# Shaping a nanobody against steroid delta-isomerase

A tryptophan on a loop of bacterial steroid delta-isomerase offers a binder a broad aromatic surface to lean on. In the starting design of this series, several side chains from a nanobody's third binding loop, CDR3, gathered around it.

Target sequence: MRAAMQEYIDAFNRRDAEAVIALYADDASVEDPVGTEPKVGIEAIAEFYRYSVGLGAELSLVAPIRTSHANSAAMAFDVQVTLEQGPCLIRVIDVMTFNEAGKFTSMRAYWGPGDMAFQPAD

Starting nanobody (VHH): QLQLVESGGGLVQAGGSMRLSCAASGSIIGYYMGWHRQAPGKQRELVAAINEYDIYYDDSVKGRFTISRDNTKNTVYLQMNSLKVEDTAVYYCARIDFYYPDIRFYWGQGTQVTVSS

Predicted structure:
Amino acid sequence: MRAAMQEYIDAFNRRDAEAVIALYADDASVEDPVGTEPKVGIEAIAEFYRYSVGLGAELSLVAPIRTSHANSAAMAFDVQVTLEQGPCLIRVIDVMTFNEAGKFTSMRAYWGPGDMAFQPAD
Amino acid sequence: QLQLVESGGGLVQAGGSMRLSCAASGSIIGYYMGWHRQAPGKQRELVAAINEYDIYYDDSVKGRFTISRDNTKNTVYLQMNSLKVEDTAVYYCARIDFYYPDIRFYWGQGTQVTVSS
Repeated sequence: MRAAMQEYIDAFNRRDAEAVIALYADDASVEDPVGTEPKVGIEAIAEFYRYSVGLGAELSLVAPIRTSHANSAAMAFDVQVTLEQGPCLIRVIDVMTFNEAGKFTSMRAYWGPGDMAFQPAD
Repeated sequence: QLQLVESGGGLVQAGGSMRLSCAASGSIIGYYMGWHRQAPGKQRELVAAINEYDIYYDDSVKGRFTISRDNTKNTVYLQMNSLKVEDTAVYYCARIDFYYPDIRFYWGQGTQVTVSS
């Protein structure tokens, strides 16, 4: 579990969408942020990550990855991204579940308006 | 296309109160609605946000400002009490769409709030 969570961060920072997609099971779901329409199945997930990795966000862990006594792990990280309104830092918690092959079966991302901090444009 | 129209701004004495309204042309259910403000020479900052499950306030307004909404009128309100000179700004209503990887803000035109000492 921990290695897959770390690879998610590393692949995003390499701009390697296919490496991110490869972490998912074919029938997985992505809900990002929680409360929006989930991406369900590998085709929707692939479309999502090919686009989002291309935006050039940079992800940085802010605490050690948390494992569990079950098939789930969580990580807290910051996302540095440039939005239409300018550069923004977003504080995110991801929670993933895993199958027996070590693939993600779900990803749920927690962040809301209070987790966004806009920065001066340079 | 979504339209947001703010009203209720104006001139008020420090310590006073003012209520802002934001009428949306469409449903606000399922979305965060927010109030942002922009003082001259400063960046636009989030003041308060609301959806069905959550209310957020910036620390500078906690206990003084109250965000609320009326889903049947597609309207969001900001009740501002104990106003200070530093609250002077243009106040913008926003619908915040979290279509990751995009985060989009749909802004109103803004309403001026001026707090005089």

Structures and outcomes alike were computed rather than measured, with each edit judged by how a prediction model rated the interface. Residues are numbered sequentially along each chain, not by an antibody scheme, and every candidate was a single edit to the best design so far.

## 1. Y32I

Replacing the CDR1 tyrosine with isoleucine, Y32I, ranked worse than the start. Y32 had rested against the target's P113, a familiar pairing of aromatic ring and proline. With isoleucine, the nanobody could not be placed reliably, so there were no new contacts to interpret.

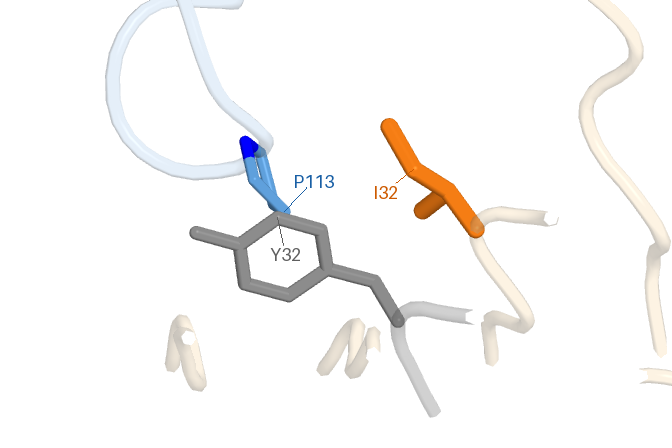
Y32I beside target P113, with the old side chain in gray, the new one in orange and the target in blue. Only one of the repeated predictions is pictured each time, with dashes for its possible hydrogen bonds; the discussion ignores those that don't recur across predictions.

## 2. Y56R

Y56R, in CDR2, was computed to be unfavorable. The tyrosine had lain against target G114, where the absence of a side chain lets a flat ring approach the backbone. Flexible, charged arginine may suit that surface poorly, though no trustworthy pose emerged to show it.

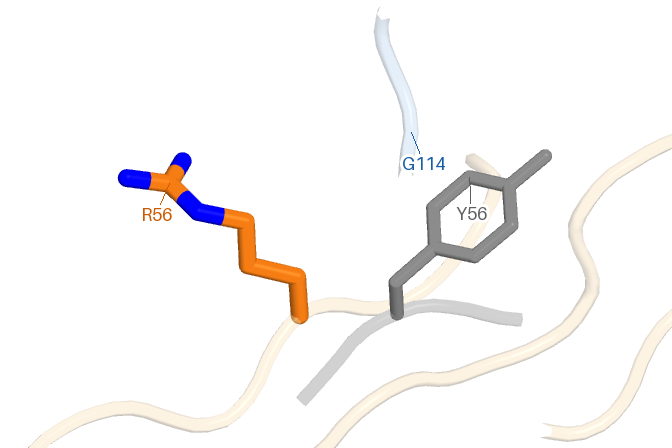
Y56R next to target G114.

## 3. Y32S

A serine in CDR1, Y32S, also ranked worse, leaving the start as the best design so far. The binding geometry became uncertain. Serine retains a hydroxyl but is probably too small to cover target P113 as the tyrosine ring had.

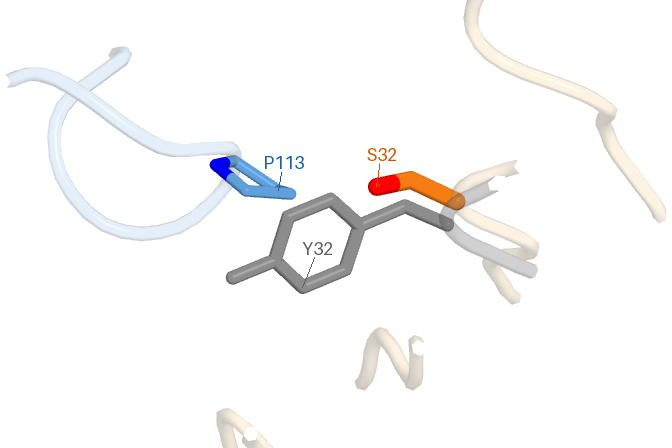
Y32S with target P113.

## 4. I103V

The CDR3 edit I103V ranked better and was carried forward. Valine, one carbon smaller, touched the same hydrophobic target residues as isoleucine: L83, W111 and M116.

The differences lay elsewhere in the loop. Binder Y99 gained contact with target F48 and Y51, binder Y100 reached target F12, and binder P101 left target Y51. The smaller side chain may have let CDR3 settle differently while still filling its own patch.

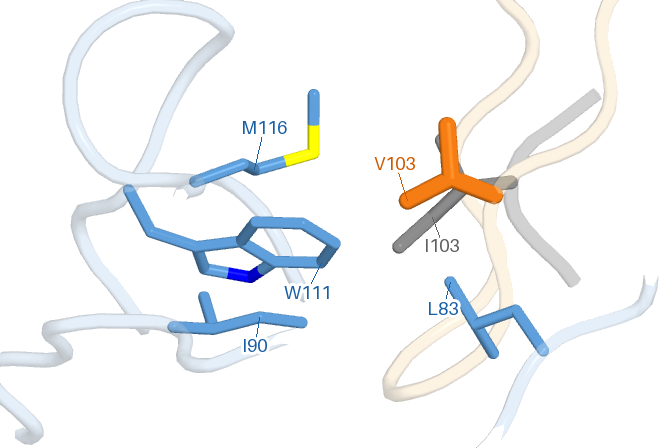
I103V among target L83, I90, W111 and M116.

## 5. F105Y

Adding a hydroxyl late in CDR3, F105Y, left the ranking essentially unchanged and was not kept. Phenylalanine had contacted target Q85 and F118, whereas tyrosine held only Q85, and binder F98 lost target M116. Those losses apparently cost little here.

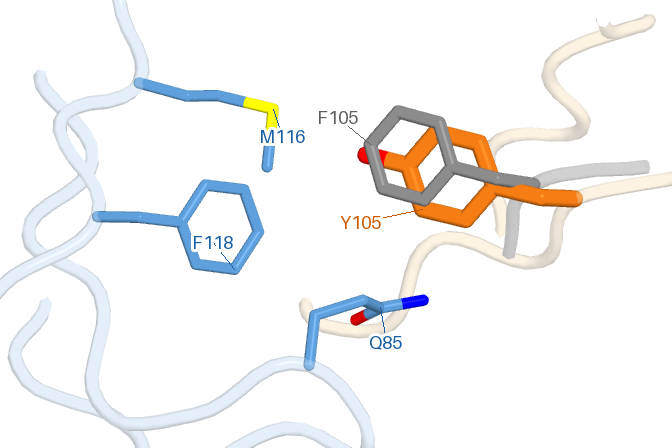
F105Y near target Q85, M116 and F118.

## 6. D102Q

The candidate carrying D102Q in CDR3 ranked worse. Aspartate had hydrogen-bonded to target Y51 and rested against L55, while glutamine merely grazed these and L83. Binder Y99 also lost target F48 and Y51, and binder P101 lost target V81. The short, charged acceptor may have helped hold the surrounding loop in place.

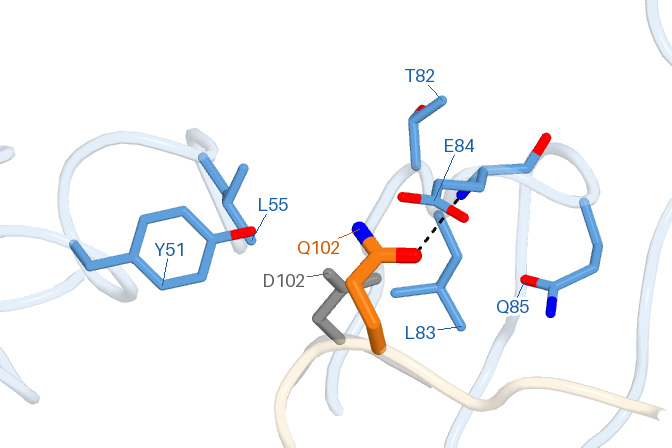
D102Q with target residues including Y51, L55 and L83.

## 7. V103G

Removing a CDR3 side chain with V103G was computed to be strongly unfavorable. Valine had nestled against target L83, W111 and M116, and without it the complex had no dependable arrangement. Taken with I103V, this suggests that the patch suits a compact hydrophobic group but still needs filling.

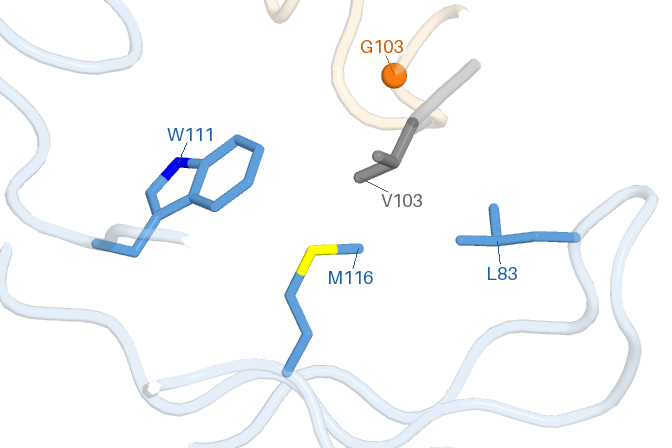
V103G beside target L83, W111 and M116.

## 8. F98R

F98R, also in CDR3, ranked far worse. Phenylalanine had spanned target P33, W111, G112, P113 and M116, a largely nonpolar surface. Burying a charge there would probably be costly, although the arginine candidate's placement was too uncertain to inspect.

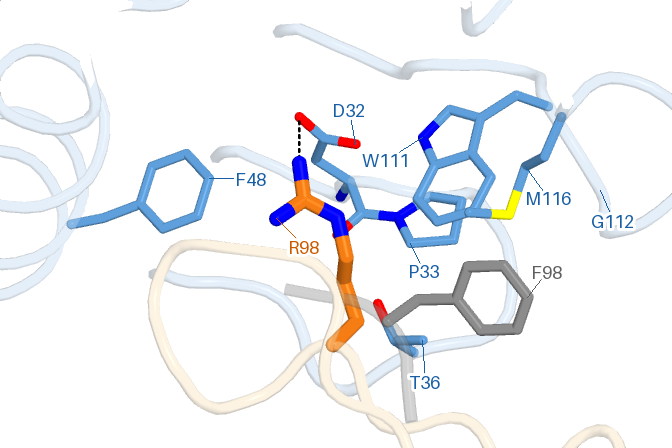
F98R amid target residues including P33, W111, G112 and M116.

## 9. Y56H

With Y56H in CDR2, the design ranked about level, so tyrosine stayed. Histidine preserved the contact with target G114, while the binder's framework residue L46 lost target P113. Since histidine was tolerated where arginine was not, a flat ring may be what matters at this position.

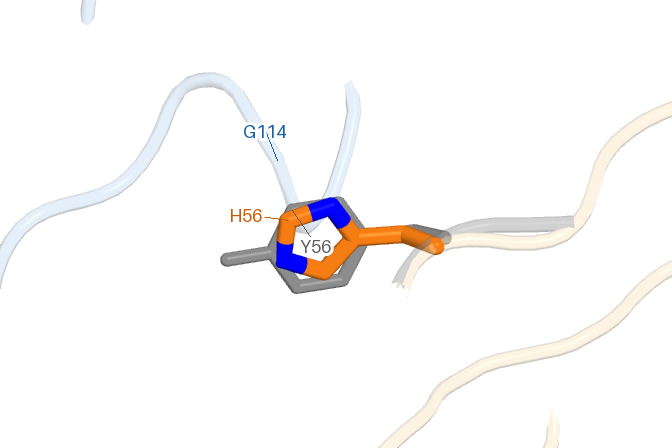
Y56H next to target G114.

## 10. Y32I

The CDR1 edit Y32I, now made on the design carrying I103V, ranked far worse. Once again, giving up the tyrosine on target P113 left no reliable pose. The altered CDR3 evidently did not compensate.

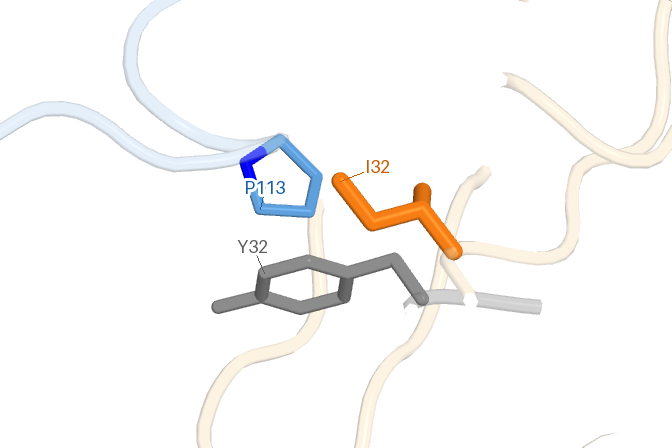
Y32I alongside target P113.

## 11. Y99W

Enlarging a CDR3 ring with Y99W was computed to be unfavorable. Tyrosine had touched target K39, F48 and Y51, but tryptophan found no consistent partner, perhaps because it was too bulky for that spot. New contacts from binder I96 to target P113 and from binder P101 to target A57 did not make up the difference.

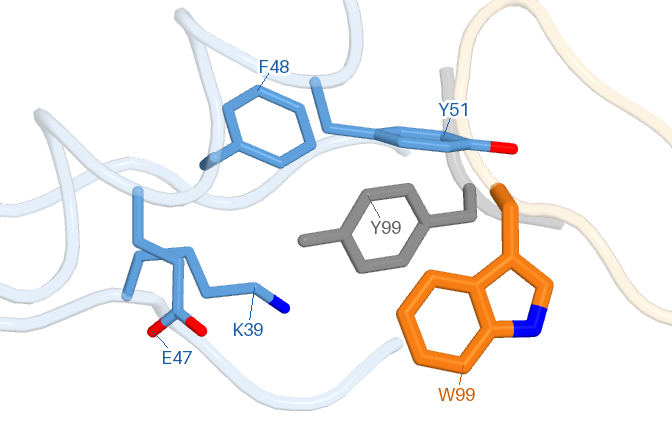
Y99W near target K39, E47, F48 and Y51.

## 12. Y32L

Leucine in CDR1, Y32L, ranked far worse. The nanobody again lacked a credible placement. Neither of the branched hydrophobic residues tried, nor small polar serine, had stood in for tyrosine, which points to its ring against target P113 as the useful feature. A role for its hydroxyl was not tested separately.

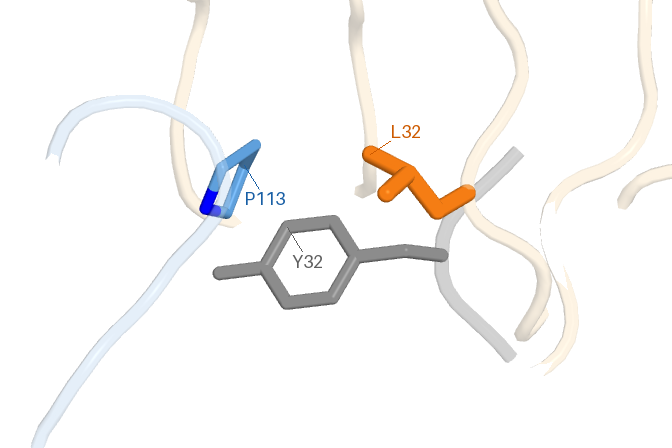
Y32L beside target P113.

## 13. P101Y

P101Y, in the middle of CDR3, was computed to be favorable and joined I103V in the best design so far. Proline had contacted target S52, L55 and V81. Tyrosine instead reached A57, V79 and W111, plausibly filling hydrophobic space beyond proline's reach.

Its neighbors shifted too. Binder Y100 gave up target V79 and W111 for S52 and L55, binder I96 gained target P113, and binder Y99 lost target F48.

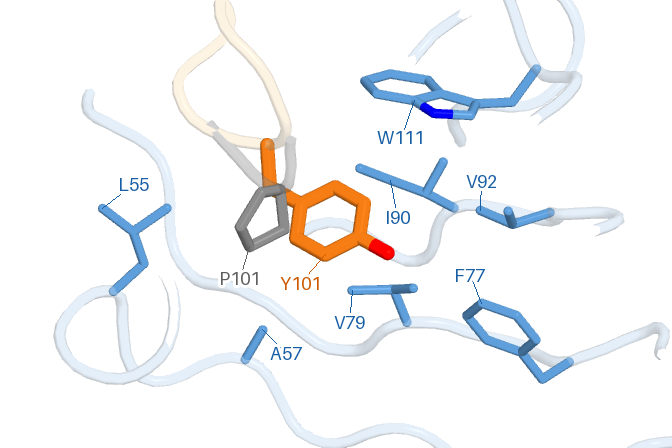
P101Y among target residues including L55, A57, V79 and W111.

## 14. Y100G

Stripping the adjacent CDR3 ring, Y100G, ranked better and was kept. Tyrosine had contacted target F12, D32, F48, S52 and L55. Glycine instead formed a backbone-to-backbone hydrogen bond with target D32, while binder Y99 gained target K39 and F48 and binder Y101 gained target F12. Binder F98 lost target G112.

Three consecutive tyrosines may have crowded the site, with glycine letting the backbone approach and the flanking rings settle. The benefit could depend on binder Y101, as the edit was never tried without it.

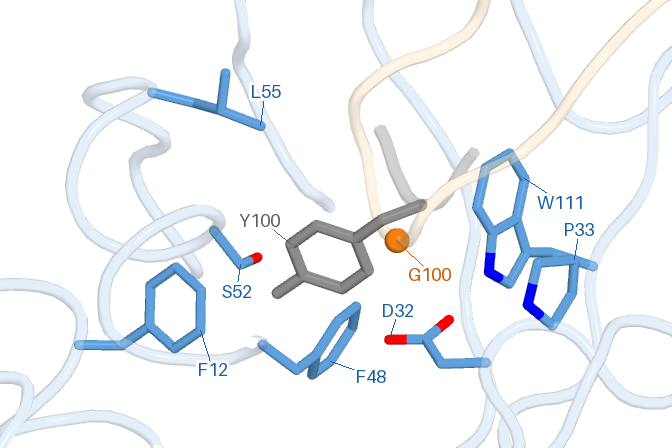
Y100G with target residues including F12, D32, F48, S52 and L55.

## 15. Y101G

A second glycine in this stretch of CDR3, Y101G, ranked worse. Tyrosine's packing against target F12, A57, V79 and W111 gave way to glancing contacts, and binder I96 lost target P113. Binder F98 picked up target G112 and M116, and the backbone of binder G100 hydrogen-bonded to target S52, but these gains apparently could not replace the ring.

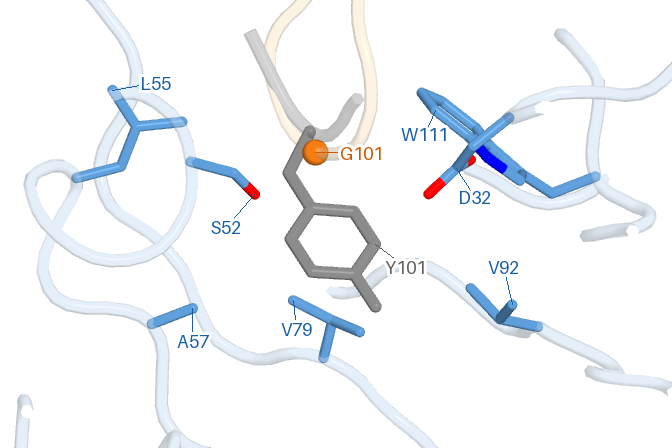
Y101G near target residues including S52, A57, V79 and W111.

## 16. Y99V

The CDR3 edit Y99V was computed to be unfavorable. Valine kept target Y51 but lost K39 and F48. With larger tryptophan also ranking worse earlier, tyrosine seems to have offered a suitable reach and shape.

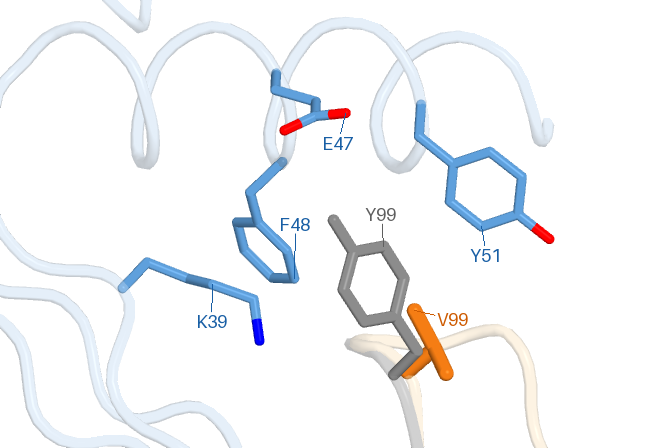
Y99V beside target K39, E47, F48 and Y51.

## The best design

Candidate 14 was the best overall, carrying Y100G, P101Y and I103V, all in CDR3. It ranked far better than the start, and its interface was predicted with moderate confidence.

Final nanobody: QLQLVESGGGLVQAGGSMRLSCAASGSIIGYYMGWHRQAPGKQRELVAAINEYDIYYDDSVKGRFTISRDNTKNTVYLQMNSLKVEDTAVYYCARIDFYGYDVRFYWGQGTQVTVSS

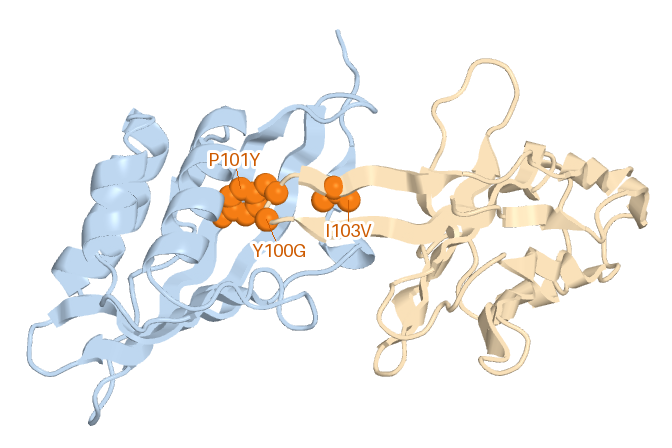
The final complex, with the target in pale blue, the binder in pale orange and side chains that differ from the start as orange spheres.

## What this target wants from a binder

The predictions favor a CDR3 that surrounds target W111 with well-sized hydrophobic groups: phenylalanine at binder position 98, tyrosine at 101 and compact valine at 103. Beside that tyrosine, they favor glycine at 100, whose backbone can pair with target D32. Toward the helix bearing target F48 and Y51, they prefer tyrosine at 99 and a hydrogen-bonding aspartate at 102.

Outside CDR3, they favor rings against the target's P113 and G114: tyrosine at binder position 32, and tyrosine or histidine at 56. Position 105, late in CDR3, likewise tolerated either phenylalanine or tyrosine.

The predictions argue against arginine at binder positions 56 and 98, aliphatic or small residues at 32, glutamine at 102, and tryptophan or valine at 99. Glycine depended on context: it was favorable at 100, where neighboring rings took over some of the contacts, and unfavorable at 101 and 103, where the side chains themselves lay against the target's hydrophobic surface.